Fitting a minibinder to Ralstonia immunity protein 26

How does a small protein grip a surface where greasy side chains, positive charges and bare backbone lie side by side? That is the problem posed by immunity protein 26 of a Ralstonia polymorphic toxin system. Its site combines a loop with open hydrogen-bonding groups, exposed prolines and phenylalanines, and a lysine-rich helix. None of the binders here has been made or tested, so every structure and binding effect is a prediction.

Target sequence: MSSHTYKEGDVFFVPLGGGECALGVVARANRKKGIVVGYLFKGFPENAPDYTTLDLAADCIVKILRFEDLALTKGNLPIVFHLKDWHAEEWPIPKFVREDPFTKRACFVSYADDDPSIELGEEPFAGNPMDYPKAGLAGAGFVEKLLAKLPT

Starting binder, 64 residues: MKKLYRVRIYDKDNEMMEGIAEQLDDDLLEVAMPDGSTYLMDLDDINKPNFQNKAGLRVKIIEE

In silico complex, binder last:
Amino acid sequence: MSSHTYKEGDVFFVPLGGGECALGVVARANRKKGIVVGYLFKGFPENAPDYTTLDLAADCIVKILRFEDLALTKGNLPIVFHLKDWHAEEWPIPKFVREDPFTKRACFVSYADDDPSIELGEEPFAGNPMDYPKAGLAGAGFVEKLLAKLPT
Amino acid sequence: MKKLYRVRIYDKDNEMMEGIAEQLDDDLLEVAMPDGSTYLMDLDDINKPNFQNKAGLRVKIIEE
């Protein structure tokens, strides 16, 4: 079985069908633990002639997600290019939000900036949970299914 | 109110724990571990007989 490599600053392709796709940026990675934080962008043509000319503007971000790298290493999310002049500080890792399934009380969850496998702690939540990425670890296939359900 | 499930979670050493899963959509779940950590999972993957995630976790929904 072949294993595909990836690194921070890589842009990966997310097939959605219907003539459109999403793109993702590997913003942080722990390749030994197989955990990444990705910035996800939707609304791109599936057959763009040169993805390197696309502008991945902040207002095109649809999700930020912490996920297992299996889809990347299996080649289901192929790397299409690497961002020019990659600087991780331009892609900050936000606070995430976790909700208790019964009480619906929420907390902020922080992950280490240089290691997405490390949870630093929880803090009291203030705000709207919908304004923050959902905490946790997404498994294989979750990224594609989540993005396919979002409106264009 | 989103639907909640009781789940059994087995680790790579086959040690069992119980958790709660919240349905996020018709095929997406958030599985909460006893320690508070969460996993975002595809229901289709959970229903596969040999599925386990990269950490070796297997999840079984407890039907009532």
């Amino acid at each position: 079985m072949s294993s595909h490599t990836y690194k921070e600053g890589d842009v990966f392709f997310v097939p959605l069908g219907g003539g459109e796709c999403a793109l993702g940026v590997v913003a942080r990675a722990n390749r030994k633990k197989g955990i990444v934080v990705g910035y996800l962008f939707k609304g791109f043509p599936e057959n763009a002639p040169d993805y390197t000319t696309l502008d991945l503007a902040a207002d095109c971000i649809v999700k930020i997600l912490r996920f297992e790298d299996l889809a990347l290493t299996k080649g289901n999310l192929p790397i299409v290019f690497h961002l020019k002049d990659w600087h991780a500080e331009e892609w900050p890792i936000p606070k995430f939000v976790r909700e208790d399934p019964f009480t619906k009380r929420a907390c902020f969850v922080s992950y280490a900036d240089d290691d997405p496998s490390i949870e630093l702690g929880e803090e009291p939540f203030a705000g709207n949970p919908m304004d923050y990425p959902k905490a946790g670890l997404a498994g294989a296939g979750f990224v594609e299914k989540l993005l396919a359900k979002l409106p264009t | 109110m989103k639907k909640l499930y009781r789940v059994r979670i087995y680790d790579k050493d086959n040690e069992m724990m119980e958790g709660i899963a919240e349905q996020l959509d018709d095929d997406l779940l958030e599985v909460a571990m006893p320690d508070g950590s969460t996993y975002l999972m595809d229901l289709d993957d959970i229903n596969k007989p040999n599925f386990q995630n990269k950490a070796g976790l297997r999840v079984k929904i407890i039907e009532e």

In the starting model, the binder's fourth strand pairs with the target's loop at L137 and G139. Binder leucines lean against the helix carrying target F142, with acidic residues meeting the nearby lysines, while binder L4 and I20 cover target P101 and F102. Every edit is to the binder, and each variant is made from and compared with the best design so far.

1. Does A32V improve, impair or maintain binding? Result: Likely maintains it. In the binder's third strand, valine turns alanine's glancing touch on target P101 into real packing. Binder E22 also reaches that proline, but I20 lets go of it and D26 loses its salt bridge to target K149. Gains and losses may cancel, and the starting design stays.

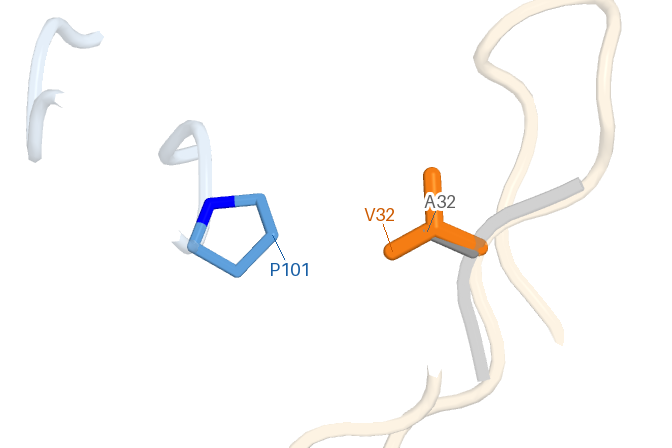
A32V beside target P101, with the old side chain gray, the new one orange and target residues blue, as in all the close-ups. Dashes in these pictures mark polar contacts in a single prediction; a bond that most other predictions lack is treated as absent in the text.

2. What does L29P/K54G do to target engagement? Result: Probably much weaker engagement, with no reliable bound arrangement. Binder L29 only grazes target F142, but proline there removes a backbone NH from a strand and may disturb the sheet. Glycine removes the loop lysine that lies against target G34 and E68 and pairs with D69. Either edit could be responsible.

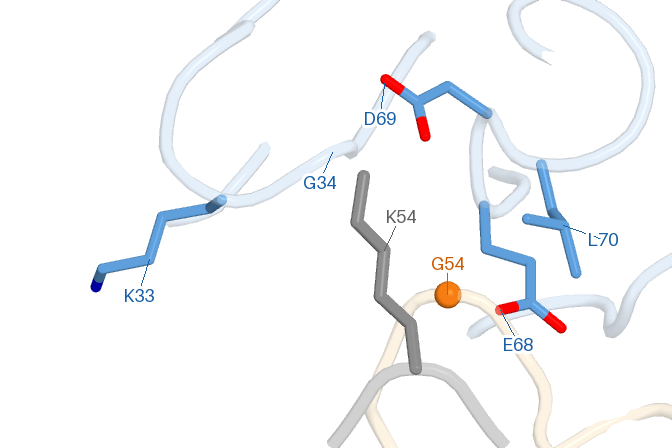
K54G near target G34, E68 and D69.

3. Does A32F tend to improve or spoil binding? Result: It tends to improve it, by prediction. Phenylalanine settles against target P101, which alanine hardly reaches. Aromatic faces suit proline rings, and this broad surface may offer what the smaller valine could not, without displacing neighboring contacts. A32F is carried forward into the best design so far.

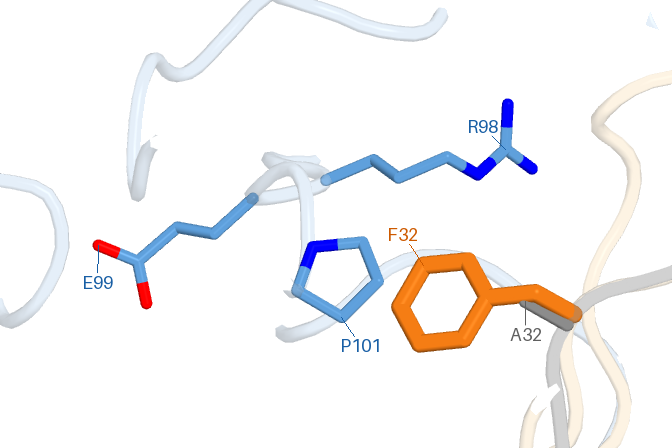
A32F with target R98, E99 and P101.

4. Would D26E/L28Y/L40N strengthen, weaken or preserve binding? Result: Likely weakens it severely, leaving no trustworthy model of the complex. Binder D26 has no lasting contact in the best design so far, but both leucines adjoin target F142. L28 also lies along the helix lysines, and L40 nestles against the target's loop. Adding polar groups to this greasy center is a plausible cause, though the edits cannot be separated.

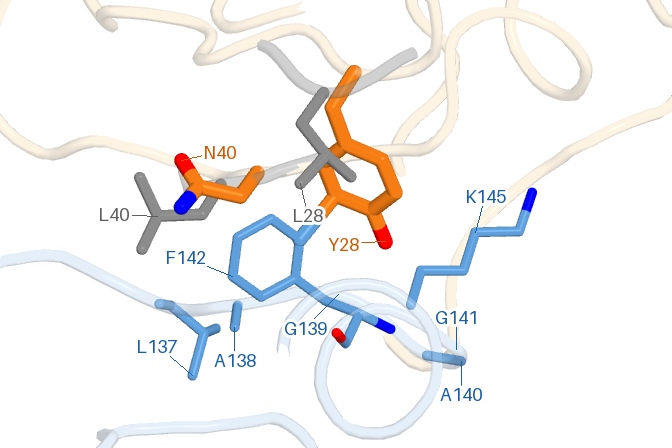
L40N and L28Y near target L137, A138, F142 and K145.

5. How does E22L/D25M affect engagement? Result: Probably no change. Both edits lie in the binder's second strand. Leucine gives up glutamate's salt bridge to target K104 and its contact with P101, while methionine keeps touching K149 and adds L146. Binder K54 gains contact with target G34, and L24 loses F142. This looks like an even trade, and neither edit is kept.

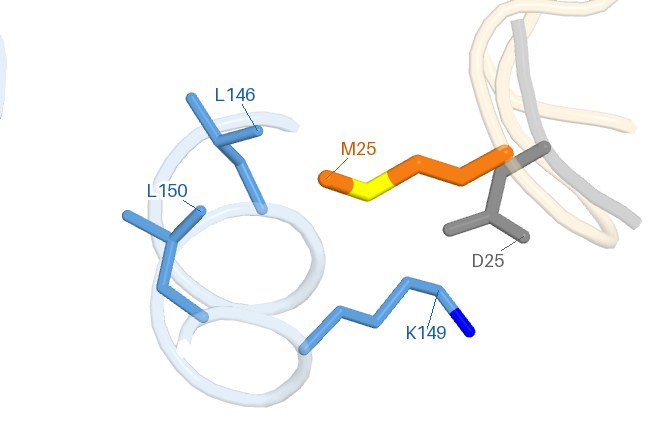
D25M beside target L146, K149 and L150.

6. Is L28W/Y39K more apt to help or harm binding? Result: It is predicted to harm it badly, and no dependable docking emerges. Binder L28 fits against target F142, K145, L146 and K149, where tryptophan may be too bulky. Y39K swaps the ring covering target L137 for a flexible, charged chain. Both put existing packing at risk, so the blame is unresolved.

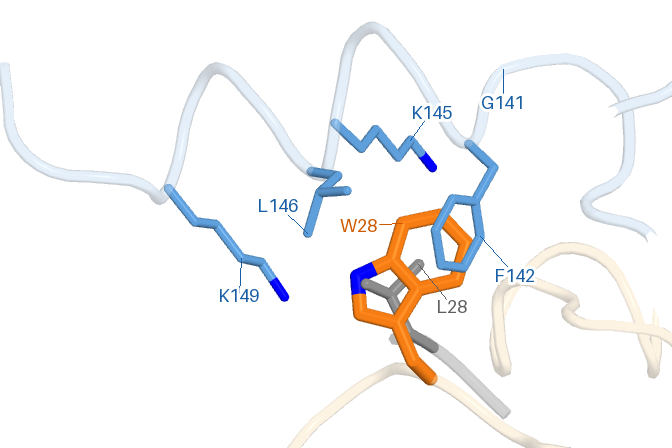
L28W against target F142, K145, L146 and K149.

7. Does L40W improve, impair or maintain binding? Result: Likely impairs it greatly. Tryptophan keeps the fourth strand's backbone hydrogen bonds to target L137 and G139 but loses leucine's contact with F142, and the binder shifts. Its L4 leaves target F102, E22 leaves K104 and L24 leaves K134. New salt bridges, from binder D25 to target K145 and D35 to R98, do not compensate. The indole appears too large for this space.

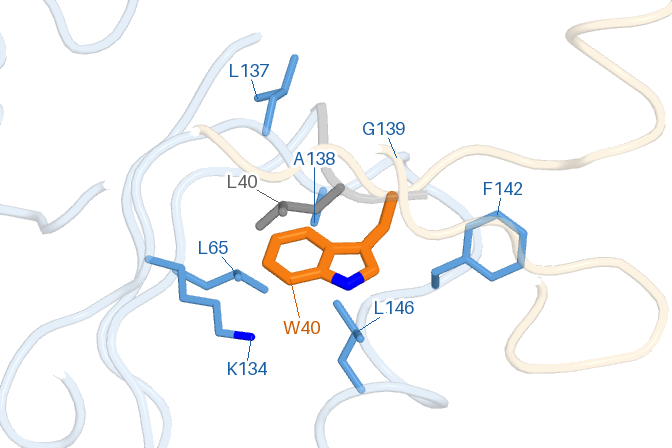
L40W among target K134, L137, A138 and F142.

8. What follows for engagement from E22S/L24P/L40V? Result: Probably far weaker engagement, with the binder's placement uncertain. Serine cannot replace the salt bridge to target K104, although variant 5 tolerated that loss. The likelier problems are a strand proline in place of L24, which touches target K134 and F142, and a valine that may be too short to fill L40's space.

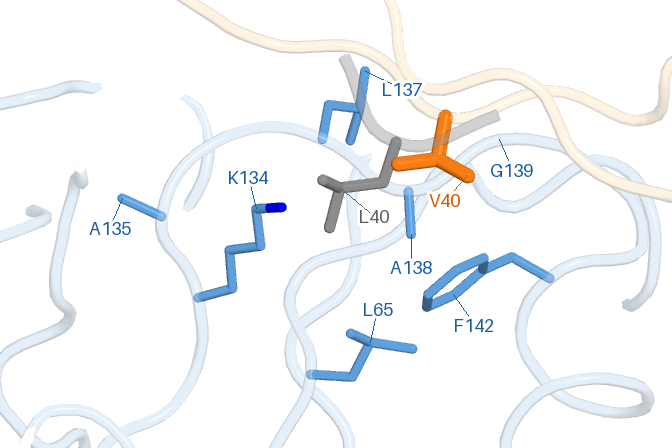
L40V near target K134, L137, A138 and F142.

9. Does L4I/D25E/L40F tend to improve or spoil binding? Result: In the model, it tends to spoil it. Isoleucine in the first strand holds target F102 but loses P101, while glutamate still touches K149. Phenylalanine retains L40's contacts and adds target A135 and G136, yet binder L24 loses target K134 and T38 loses R98. The ring may crowd its neighbors, though L4I could also contribute. Touching more residues need not mean fitting better.

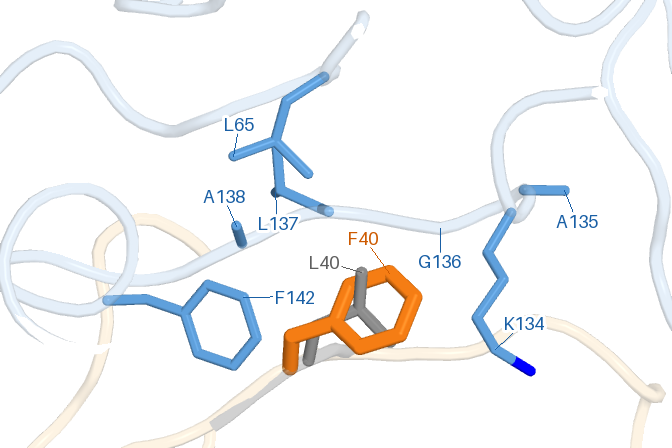
L40F with target K134, A135, G136, L137 and F142.

10. Should K2S/T38S raise, lower or maintain affinity? Result: Likely raises it. Near the binder's N-terminus, serine forms a hydrogen bond with target K104, where lysine had no steady partner and may have been repelled. S38 gives up threonine's contacts with target R98 and A135 but keeps the backbone bond to L137. Binder L40 now reaches target G136 and N53 engages E68, perhaps reflecting closer seating. Both edits are carried forward, with the credit undivided.

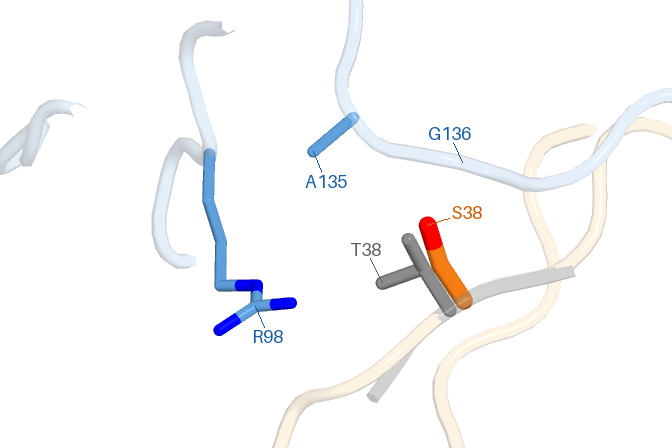
T38S near target R98, A135 and G136.

11. What is the consequence of I20V/D42L/A55Q for engagement? Result: Probably stronger engagement. Valine preserves the contacts with target P101 and F102, and loop residue Q55 merely brushes K33, E68 and L137. At the end of the fourth strand, L42 trades a salt bridge with target K145 for packing against G141, F142 and K145 itself. Binder D44 also loses its K145 bridge, L24 loses F142 and L40 loses K134. The new hydrophobic cover is an appealing explanation, but it is not isolated. All three edits join the best design so far.

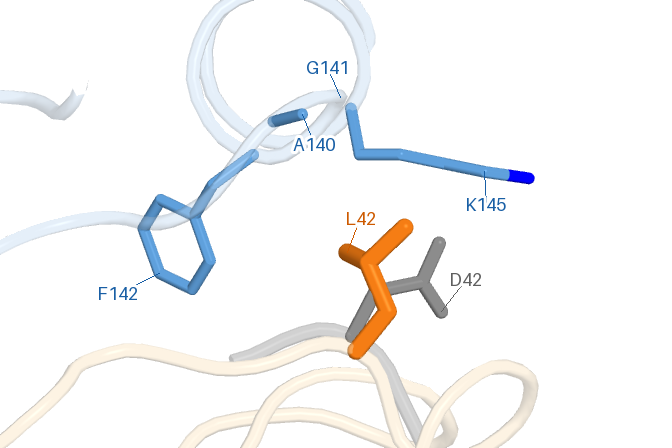
D42L against target G141, F142 and K145.

12. Would M41K tend to help or hurt binding? Result: It is expected to hurt. Both side chains only skim target F142 from the fourth strand, and the sole loss is binder K54's packing against target E68. These contacts explain little. Lysine may suit the binder's own fold less well, or be unwelcome near a positive surface.

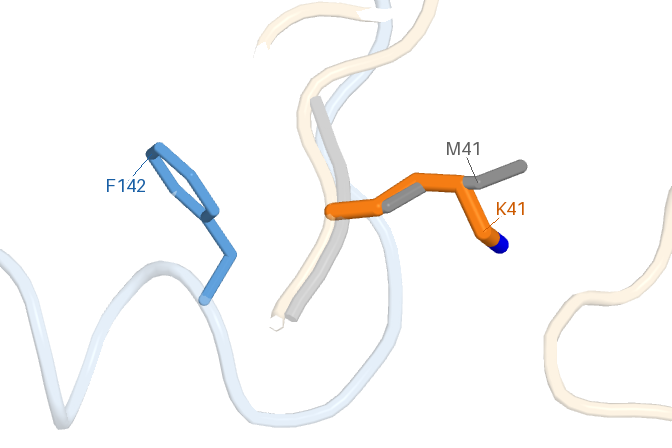
M41K near target F142.

13. Does S37R/D45N/K60E improve, impair or maintain binding? Result: Likely maintains it. Arginine stays at the fringe of target R98 and E119, position 45 in the binder's helix still just grazes A140, and position 60 has no steady partner. Binder Q55 gains a backbone hydrogen bond to target E68, to no evident benefit. These charges seem too peripheral to matter much, and none of the edits is kept.

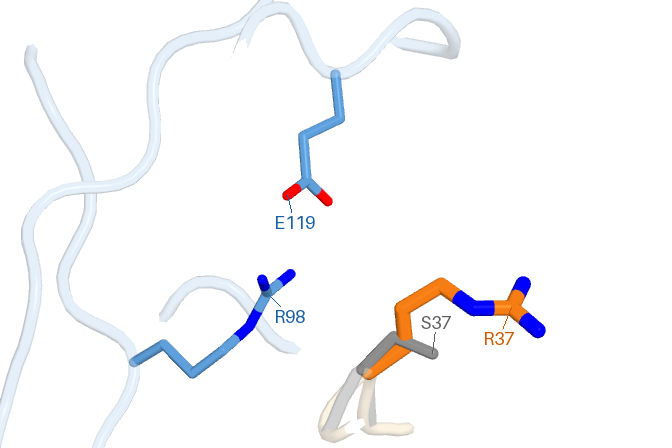
S37R near target R98 and E119.

14. How does engagement respond to D25R/F32Y/Y39F? Result: Probably much weaker engagement, and the model finds no convincing placement. Arginine replaces an aspartate paired with target K149, setting like charges together. That may cost more than the neutral methionine of variant 5. The other edits add a hydroxyl to the ring on target P101 and remove one from the ring on L137, and neither can be cleared.

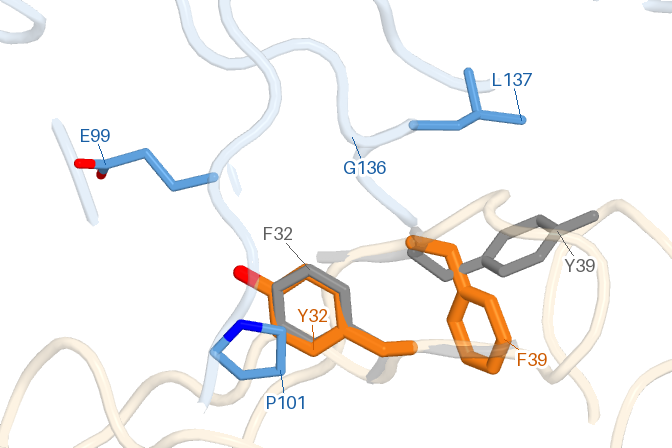
F32Y and Y39F, laid onto the earlier design's pose, near target P101 and L137.

15. Does E64Q tend to improve or spoil binding? Result: It seems to do neither in the prediction. The binder's last residue makes no sustained contact with the target as either glutamate or glutamine, so its charge presumably matters little. The edit is dropped.

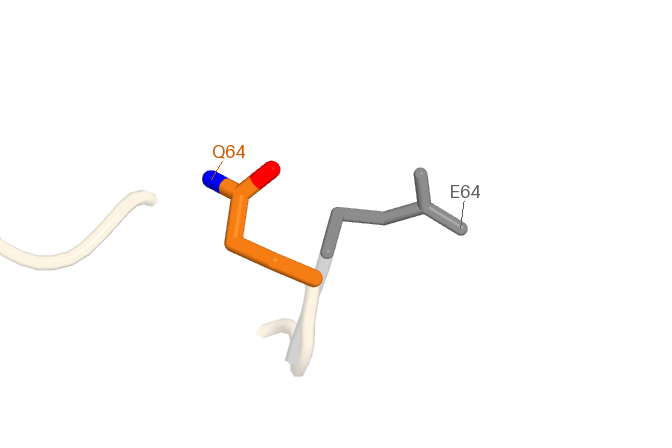
E64Q, with no target residue close enough to draw.

16. Would N14D/S37R strengthen, weaken or preserve binding? Result: Likely preserves it. Binder position 14, in the second strand, has no stable target partner before or after. R37 again only brushes target R98 and E119, echoing variant 13. The best design so far is unchanged.

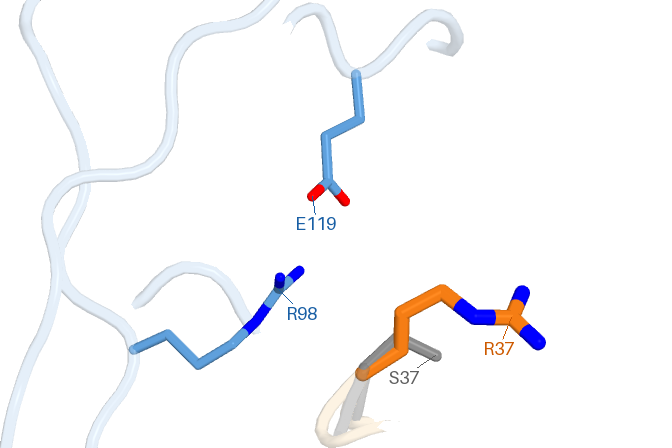
S37R alongside target R98 and E119.

17. What does L28Y/L42E mean for engagement? Result: Probably far weaker engagement. Tyrosine keeps target F142 and gains K145 but loses L146 and K149, and binder D25 no longer rests against K149. Glutamate restores a salt bridge to target K145 while abandoning leucine's packing. New hydrogen bonds from binder Q55 to target K33 and E68 do not rescue it. Hydrophobic fit appears to outweigh the extra ion pair, though the share of each edit is unknown.

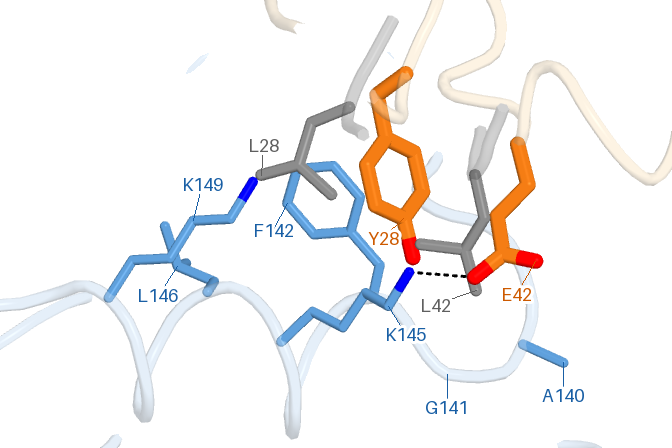
L28Y and L42E along target F142, K145, L146 and K149.

18. Is V20F/L29K/Y39V inclined to improve or spoil binding? Result: It is predicted to spoil it badly. Phenylalanine touches target F102 but loses P101, lysine loses a faint contact with F142, and valine scarcely reaches L137. Binder L42 comes off target F142, while L24 moves from K134 to F142. Q55 again bonds to target K33 and E68. Thinner packing at several places could account for the decline.

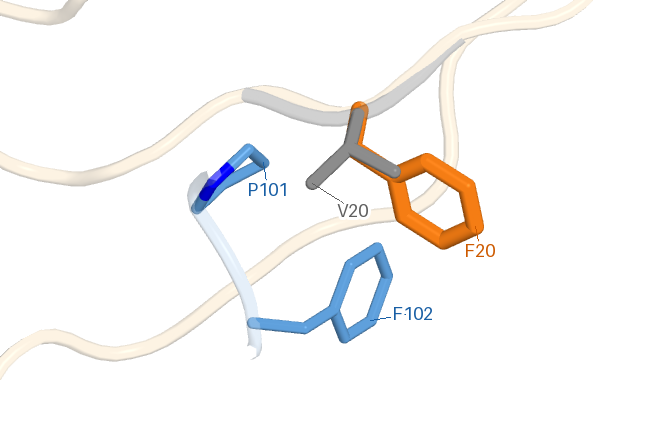
V20F beside target P101 and F102.

19. Does L29E improve, impair or maintain binding? Result: Likely maintains it. Glutamate, like leucine, only skirts target F142. Binder L24 regains F142 and Q55 bonds to target E68 through its backbone, without a clear gain, so the edit is not kept. Leucine itself seems dispensable here, which points to the proline or the loss of K54 as the trouble in variant 2.

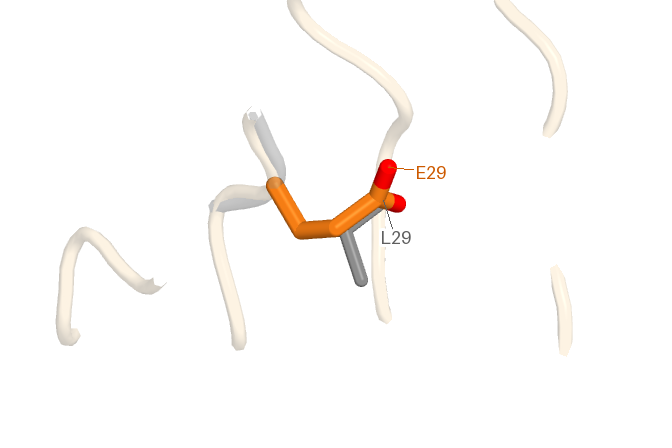
L29E, with no target residue near enough to be shown.

The best design overall is variant 11, carrying K2S/I20V/A32F/T38S/D42L/A55Q. Its modelled interface is confident, although the S2 hydrogen bond seen in variant 10 does not persist, and it is predicted to bind far better than the start.

Final sequence: MSKLYRVRIYDKDNEMMEGVAEQLDDDLLEVFMPDGSSYLMLLDDINKPNFQNKQGLRVKIIEE

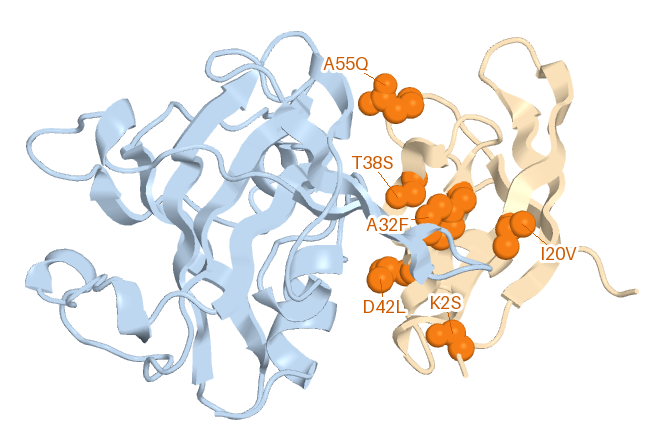
The final complex, with the target pale blue, the binder pale orange and the side chains that differ from the start as orange spheres.

What does this target want from a binder? The predictions favor a strand whose backbone at positions 38 and 40 pairs with target L137 and G139, with medium-sized hydrophobic side chains around target F142. Leucine at binder positions 28, 40 and 42 serves that role. Every variant replacing L28 or L40 fares worse, though only L40W is tested alone. Binder Y39 covers target L137, while L4, valine or isoleucine at 20, and F32 cover the P101/F102 patch. A32F is the only gain traceable to a single edit.

Around this center, the favored design sets acidic residues at 22, 25 to 27 and 30 against target lysines, and K54 against target E68 and D69, although some of these salt bridges can be traded for packing. Positions 14, 37, 45, 60 and 64 look tolerant. The predictions argue against bulky rings at 40 and lysine at 41. Less certainly, because the edits came in groups, they also discourage large aromatics at 28, polar residues at 40 or 42, positive charge facing target K149, and proline within the binder's strands.